# Fitting an antibody to the surface of HPr

A small, soluble protein poses an awkward chemical problem for an antibody. Its surface mixes oily side chains with polar groups that are comfortable in water, and covering one kind usually means burying some of the other. Our target was such a protein, the phosphocarrier HPr from Mollicutes.

Target sequence: MAKFSAIITDKVGLHARPASVLAKEASKFSSNITIIANEKQGNLKSIMNVMAMAIKTGTEITIQADGNDADQAIQAIKQTMIDTALIQG

Starting antibody Fv: VH: EVQLVQSGAEVKKPGSSVKVSCKASGGSSRFQLISWVRQAPGQGLEWMGVILTGLDLINYAQKFQGRVTITADESTSTAYMELSSLRSEDTAVYYCARSNDGEQGVPTAWYWGQGTLVTVSS VL: NFMLTQPHSVSESPGKTVTISCTRSSGSINFGKVQWYQQRPGSAPTTVIYDENKRPSGVPDRFSGSIDSSSNSASLTISGLKTEDEADYYCQSIDDNPESVVFGGGTKLTVL

Structure prediction before any mutation:
């Protein structure tokens, strides 16, 4: 299991475009990947799950991966969040 | 203010297909998260699938996989749901619902269309 | 695969308070967020609670939502009942195995 935490700095929050990019990136890995915020959790591979969580600017999120490629998944997802300006690098 | 206007009621024969439209207006963006939900007479709500328009990300409920096709036309801000191989148990009111708003597609409360009655008569 | 179980019907007098439960059969109620919909006869559903406890514009503050993690359930509470509150009420959550939106079976509220 691997994880990281970060603050959402995107002025709009975790909206459709970054949510879809994250879901596509997460789907490349076999690990179970969970996004956790505000005592709620969702499947990061599912844009429906991510959007339903309605994560706003300033929210602390935790991304947790469990599986054989968990370390690789966490690194890729963190970089994707930085590249889409969802969090600060 | 998102408003969803659906196409009119339809009467279909078993074995045919129906295509229901859902046009968004007011506050529209190209990134719309549109779900399709149906309700048979006297029954509860049943989710059929979702599309994130503009990026064409689609997920279908397992029950409808292979029979349902969800599409969108960005130029008209219209989503479509087509259900094929109709049976009498497909008689229902079909709703679209949007769960995001604004130019960036920010998650919000669901906004529902008025519904489209599809009657499949044998 | 999980179910959201609601009572089939509830009734209460005008001015009183009613609570409609929504119990998740497997997995955590905290997976995703719970929504509540009101459906009057012959009409489309409308959202009365989203994000578990938030009201859309135009929904009176006598409608409230809550989560009870220990009973793995959500609740819709309507205080100061009015005859116009007579409707069917549905809770809704999400699943990731398979990915789906799940609705409760619905509760018919009668205001006597």
């Amino acid at each position: 299991m691997a994880k990281f935490s970060a603050i959402i700095t995107d002025k709009v929050g975790l909206h459709a475009r970054p949510a879809s990019v994250l879901a596509k990136e997460a789907s490349k890995f076999s690990s179970n990947i969970t996004i956790i915020a505000n005592e709620k959790q969702g499947n990061l591979k599912s844009i429906m799950n991510v959007m339903a969580m309605a994560i706003k600017t300033g929210t602390e999120i935790t991304i947790q991966a469990d599986g054989n490629d968990a370390d690789q998944a966490i690194q890729a997802i963190k970089q994707t969040m930085i590249d889409t300006a969802l969090i600060q690098g | 203010e998102v408003q969803l206007v659906q196409s009119g009621a339809e009467v279909k024969k078993p074995g045919s297909s129906v295509k229901v439209s859902c046009k968004a207006s007011g506050g529209s963006s190209r990134f719309q998260l549109i779900s399709w939900v149906r309700q048979a007479p006297g029954q509860g709500l049943e989710w059929m699938g979702v599309i994130l328009t503009g990026l064409d990300l689609i997920n279908y409920a397992q029950k409808f996989q292979g029979r349902v096709t969800i599409t969108a036309d960005e130029s008209t801000s219209t989503a479509y749901m087509e259900l094929s191989s109709l049976r009498s148990e497909d008689t229902a009111v079909y709703y679209c619902a949007r769960s995001n708003d604004g130019e960036q597609g920010v998650p919000t409360a669901w906004y529902w269309g008025q519904g489209t009655l599809v009657t499949v008569s044998s | 695969n999980f179910m959201l179980t609601q009572p089939h019907s509830v009734s209460e007098s005008p001015g009183k308070t009613v609570t409609i439960s929504c119990t998740r059969s497997s997995g955590s109620i905290n997976f995703g967020k719970v929504q509540w919909y009101q459906q009057r006869p012959g009409s489309a559903p409308t959202t009365v609670i989203y994000d578990e406890n938030k009201r859309p514009s135009g929904v009176p503050d006598r409608f409230s939502g809550s989560i009870d993690s220990s009973s793995n359930s959500a609740s819709l509470t309507i205080s100061g009942l009015k005859t116009e509150d007579e409707a069917d009420y549905y809770c809704q959550s999400i699943d990731d195995n398979p990915e789906s939106v799940v609705f409760g079976g619905g509760t018919k509220l009668t205001v006597l």

Nothing here was measured at the bench; structures and binding effects alike were computed. Each design carried one swap and was compared with the baseline, the best design up to that point. Numbering runs sequentially along each chain.

## The CDR1 loops and light-chain CDR3

We began with light-chain Val101Leu, in CDR3. The starting antibody could not be placed reliably on HPr, so the valine had no known partners. Bearing this swap, the binder was predicted to bind with about the same strength. Its placement stayed uncertain, leaving no contacts to interpret.

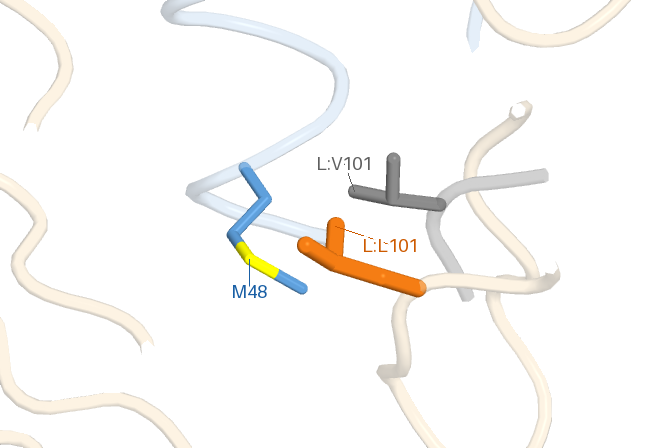
Light-chain Val101Leu near target Met48, with the old side chain gray, the new one orange and target residues blue. Throughout, dashed lines are the polar contacts of just the one model drawn; the description keeps to bonds found in a majority of the models.

Light-chain Asn30Tyr replaced a CDR1 amide, whose contacts were equally unknown, with an aromatic ring. The modelled interaction roughly kept the strength of the baseline. Again, no dependable binding geometry emerged.

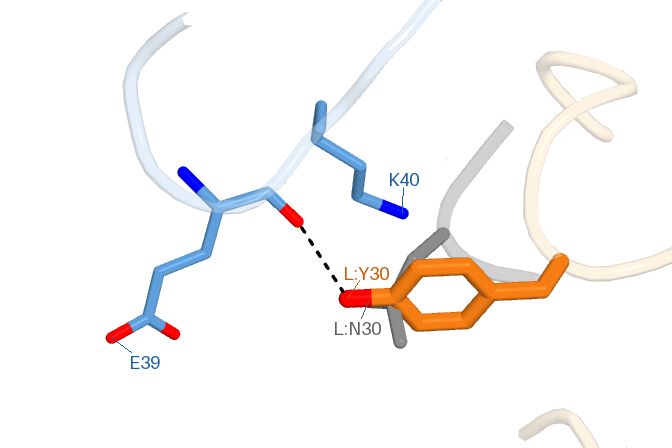
Light-chain Asn30Tyr near target Glu39 and Lys40.

Heavy-chain Arg30Tyr removed a positive charge, with no assignable partner, from the other CDR1. The computed outcome was a less stable complex. Without a trustworthy structure for either design, we could not say why.

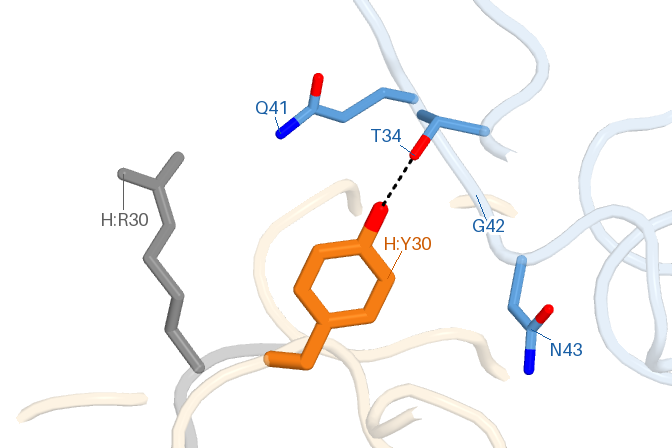
Heavy-chain Arg30Tyr near target Thr34, Gln41, Gly42 and Asn43, with the old binder superimposed on the new pose.

Light-chain Asp96Thr exchanged a CDR3 carboxylate, also unplaced, for a small neutral side chain. On this prediction, the swap would make binding stronger, and it became the baseline. The antibody now had a defined position, with Thr96 against target Asn43, Ser46 and Asn49. That polar but uncharged patch probably accepted a hydroxyl more readily than a charge, which is costly to strip of water.

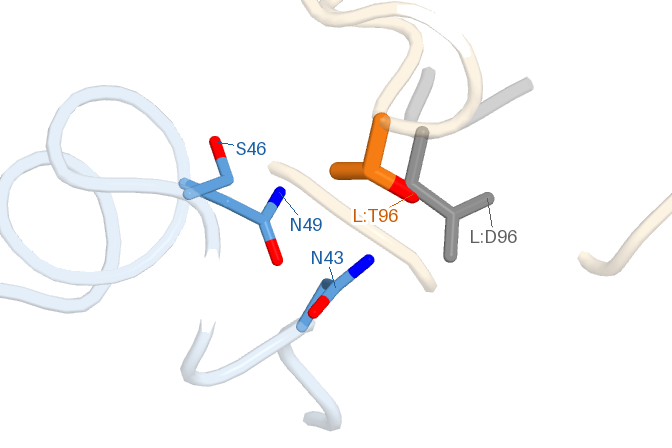
Light-chain Asp96Thr with target Asn43, Ser46 and Asn49.

Heavy-chain Phe31Asp replaced a CDR1 ring that rested on target Ala16. The change was predicted to be about neutral for affinity, so the baseline stood. The aspartate lay against target Arg17 and formed a salt bridge, which may simply have repaid the lost nonpolar contact.

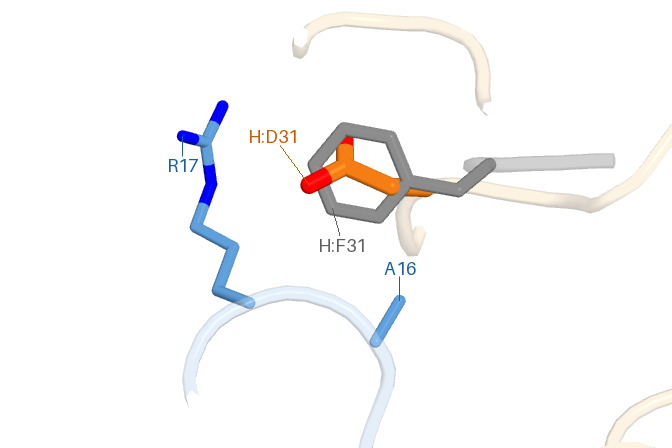
Heavy-chain Phe31Asp with target Ala16 and Arg17.

Two residues along, heavy-chain Leu33Phe enlarged a side chain that touched target Met51. With this swap, the antibody was expected to bind about as strongly as before. The ring reached target Ile47 and Met48 as well, but heavy-chain Leu52 lost its contact with Met51, so gain and loss plausibly cancelled.

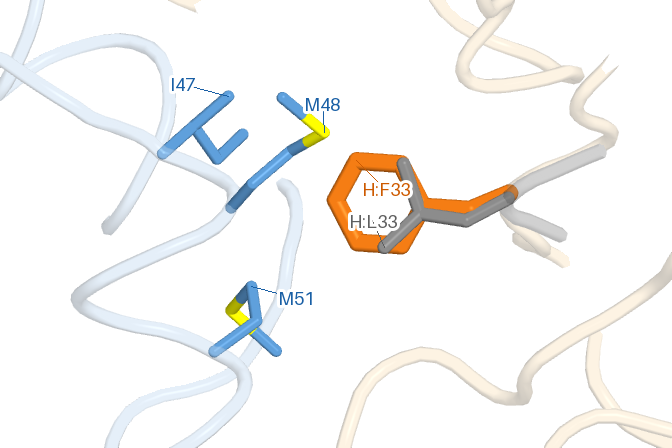
Heavy-chain Leu33Phe with target Ile47, Met48 and Met51.

## Around the target's methionine-rich helix

Light-chain Ile94Leu moved the branch point of a CDR3 side chain lying against target Met48. The predicted interaction gained strength over the baseline, and the swap was carried forward. Leucine still touched Met48, while hydrogen bonds appeared from light-chain Thr96 to target Asn43 and between the light-chain Asp51 backbone and target Lys40. The new shape may have let the light chain settle more snugly.

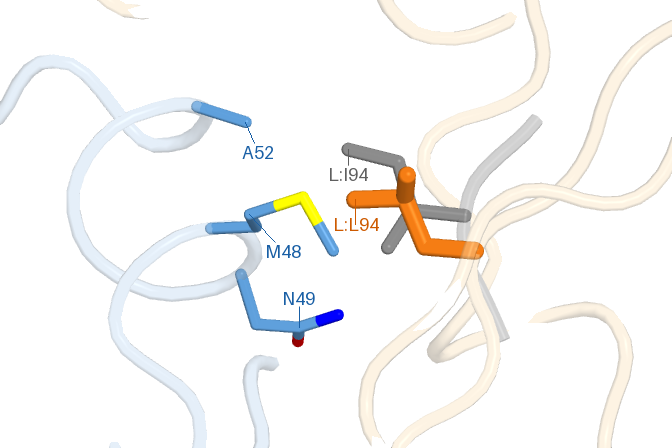
Light-chain Ile94Leu with target Met48, Asn49 and Ala52.

Next came light-chain Glu99Tyr, in the same loop. The glutamate lay against target Ser46 and Met48, hydrogen-bonding to Ser46 and to the backbone of Ile47 and Met48. The swap greatly destabilized the modelled complex, and the antibody could no longer be placed with confidence. Ile47 and Met48 begin a helix, where backbone NH groups lack their usual partners. A carboxylate can cap such an end, and a bulky, neutral tyrosine presumably could not.

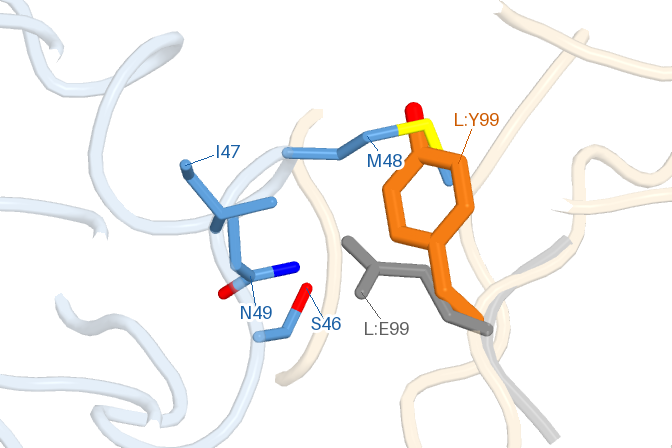
Light-chain Glu99Tyr with target Ser46 through Asn49, the variant superimposed on the earlier pose.

Heavy-chain Asn100Ile altered a CDR3 residue that only grazed target Met51. By the prediction, it would make binding weaker. Isoleucine found no steady partner, and the antibody shifted. Heavy-chain Leu57 gained target Ser20, Lys24 and Ile47, while heavy-chain Leu52 left Met51 and light-chain Phe31 left Thr34 and Gly42. The asparagine may have mattered mainly for the shape of its own loop.

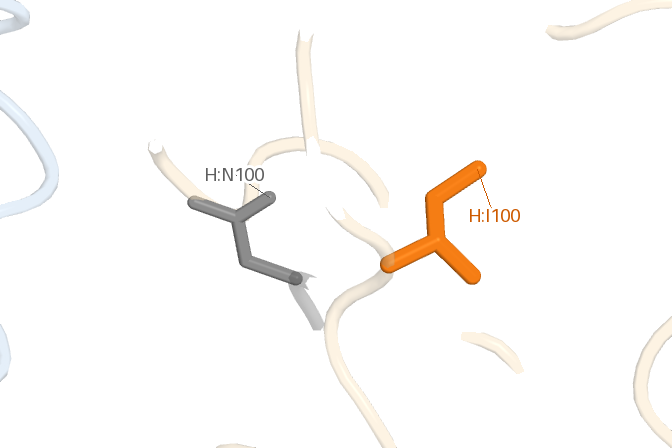
Heavy-chain Asn100Ile, with the old binder superimposed on the new pose.

Light-chain Glu99Asp shortened by one carbon the acid that bonded to target Ser46 and the Ile47 and Met48 backbone. The change was computed to enhance affinity and joined the baseline. Aspartate kept the same contacts, although a salt bridge between light-chain Glu52 and target Lys40 disappeared. The contacts alone did not explain the gain; perhaps the shorter side chain gave up less freedom in capping the helix.

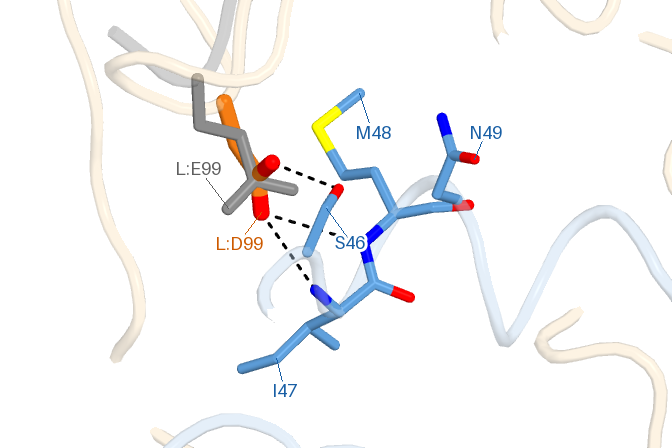
Light-chain Glu99Asp with target Ser46, Ile47, Met48 and Asn49.

## Heavy-chain CDR2 and CDR3

Heavy-chain Leu57Phe enlarged a CDR2 residue that just brushed target Ile47. Carrying it, the binder showed essentially unchanged predicted strength. The ring settled against target Ile47 and Met48, and heavy-chain Leu52 also reached Ile47, but extra contact here apparently added little.

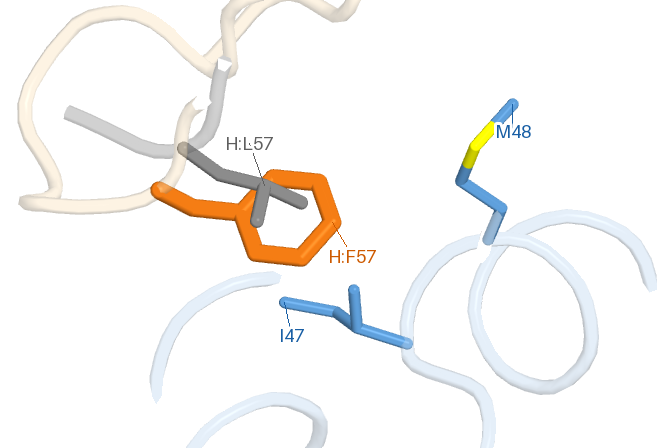
Heavy-chain Leu57Phe with target Ile47 and Met48.

Heavy-chain Leu55Phe made the same exchange where leucine met target Ala16 and Arg17. The modelled interaction lost strength against the baseline. Phenylalanine retained both partners and added target Ser20, so lost contacts were not the explanation. A rigid ring may have fitted this helix less comfortably.

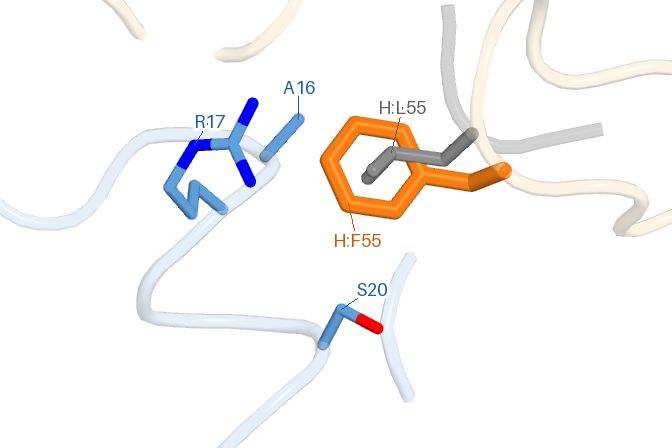
Heavy-chain Leu55Phe with target Ala16, Arg17 and Ser20.

In CDR3, heavy-chain Gly102His added a side chain where glycine skimmed target Met51, Ala54 and Ile55. The predicted result was a destabilized complex. Histidine touched target Leu14 and Ala54 and hydrogen-bonded to the Leu14 backbone. However, heavy-chain Gln104 lost its hold on target Val12, and heavy-chain Thr108 its packing against Ala52. Making room for the ring probably displaced the rest of the loop.

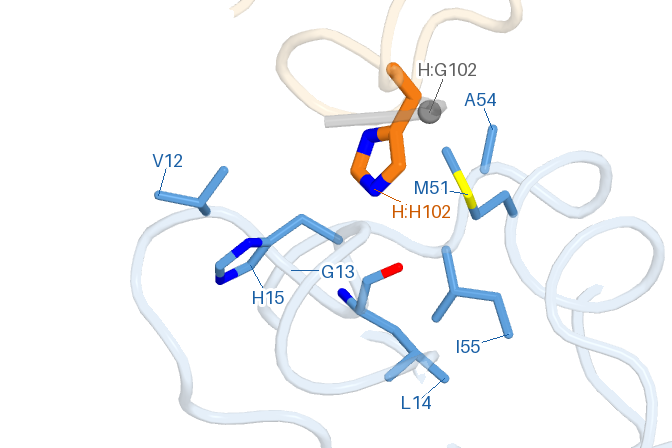
Heavy-chain Gly102His with target Val12 through His15, Met51, Ala54 and Ile55.

Heavy-chain Gln104Ile replaced the residue that leaned on target Val12 and shared a backbone-to-backbone hydrogen bond with it. On this calculation, binding would be much weaker. Isoleucine met target Ala54 and Lys56 instead, the antibody moved, and heavy-chain Asp101 lost its hydrogen bond to the target Ala16 backbone. Even a backbone bond can depend on the side chain, and isoleucine's branch near the main chain may have disfavored the required loop shape.

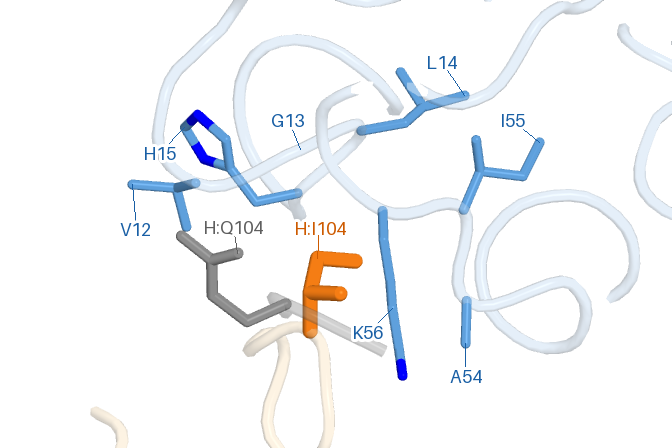
Heavy-chain Gln104Ile with target Val12 through His15 and Ala54 through Lys56.

Heavy-chain Val106Trp put the largest side chain where valine made only glancing contact with target Ala54. The change sharply reduced predicted affinity. Tryptophan scarcely reached target Met51, while heavy-chain Asp101 let go of Ala16 and heavy-chain Leu33 of Met48. Target Lys40 regained its salt bridge to light-chain Glu52 but also came near the like-charged light-chain Lys33. The added bulk seemed to have disturbed the wider interface.

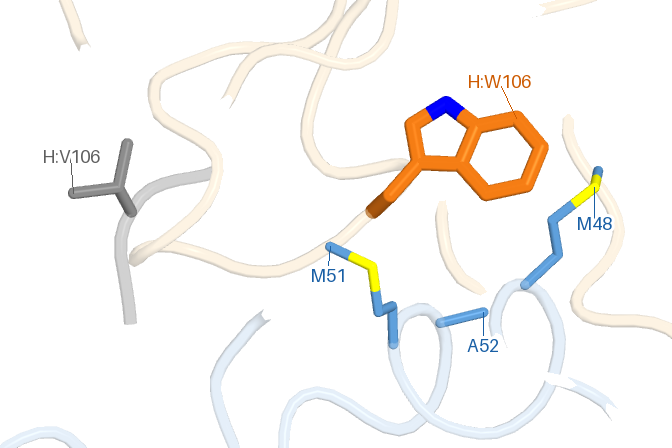
Heavy-chain Val106Trp with target Met48, Met51 and Ala52, the old binder superimposed on the new pose.

## Either side of the methionine-rich helix

Heavy-chain Leu52Ile reshaped a CDR2 residue that spanned target Ala16 and Met51. With it, the antibody was predicted to hold HPr about as firmly as the baseline did. Isoleucine kept Met51 and traded Ala16 for Ile47, apparently an even exchange of nonpolar contacts.

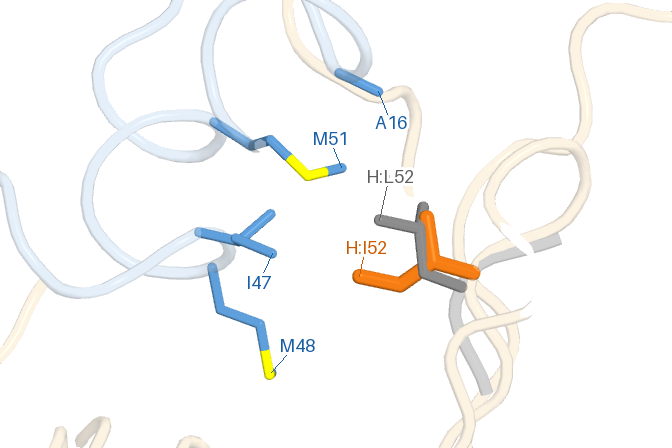
Heavy-chain Leu52Ile with target Ala16, Ile47, Met48 and Met51.

Light-chain Thr96Glu replaced the threonine that sat against target Asn43 and Ser46 and hydrogen-bonded to Asn43. The computed interaction lost a great deal of strength against the baseline. Glutamate bonded to Asn43 only through its own backbone, and across the interface heavy-chain Asp101 lost target Ala16. Both acids had now fared worse than threonine here, suggesting that this patch disfavored negative charge.

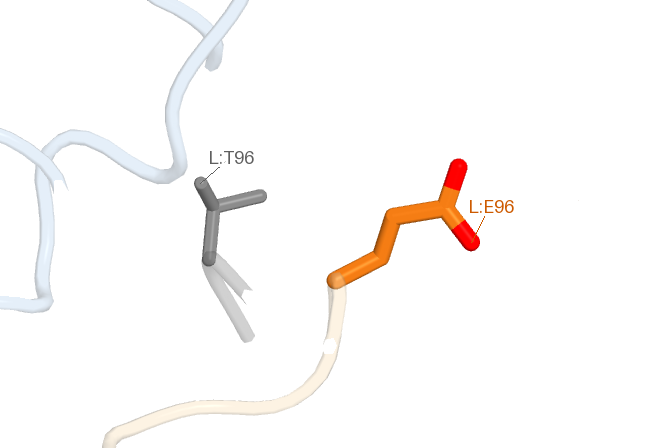
Light-chain Thr96Glu, with the old binder superimposed on the new pose.

## The interface as a whole

The best design carried light-chain Ile94Leu/Asp96Thr/Glu99Asp and an unchanged heavy chain. It was predicted to bind far better than the start, although confidence in its modelled interface was only moderate.

Final sequence: VH: EVQLVQSGAEVKKPGSSVKVSCKASGGSSRFQLISWVRQAPGQGLEWMGVILTGLDLINYAQKFQGRVTITADESTSTAYMELSSLRSEDTAVYYCARSNDGEQGVPTAWYWGQGTLVTVSS VL: NFMLTQPHSVSESPGKTVTISCTRSSGSINFGKVQWYQQRPGSAPTTVIYDENKRPSGVPDRFSGSIDSSSNSASLTISGLKTEDEADYYCQSLDTNPDSVVFGGGTKLTVL

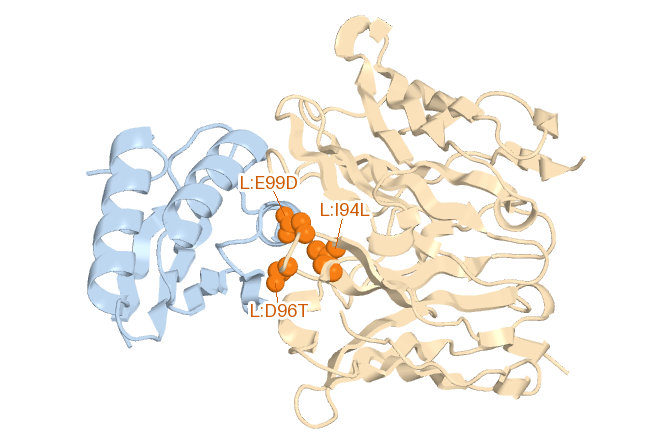
The final complex, with HPr pale blue, the antibody pale orange and side chains that differ from the start as orange spheres.

So what did HPr want from a binder? In light-chain CDR3, the predictions favored a carboxylate at position 99, preferably aspartate, to cap the helix after target Ser46. They also favored small, neutral threonine at 96 beside target Asn43, and leucine at 94 against Met48. Light-chain Phe31, lying on target Thr34, Gln41 and Gly42, and light-chain Asp51, paired with target Lys40, extended the interface, though neither was varied.

On the heavy chain, aliphatic side chains at 33, 52 and 55 sufficed for the target's Ala16, Arg17, Met48 and Met51. The predictions favored keeping heavy-chain Asn100, Gly102, Gln104 and Val106, probably to preserve a loop that hydrogen-bonded to the target backbone at Val12, Ala16 and Ala52. They argued against bulkier or oilier residues in that loop, an acid at light-chain 96, and a ring at light-chain 99 or heavy-chain 55. On this surface, the predicted gains came from adjusting shape and charge without adding size.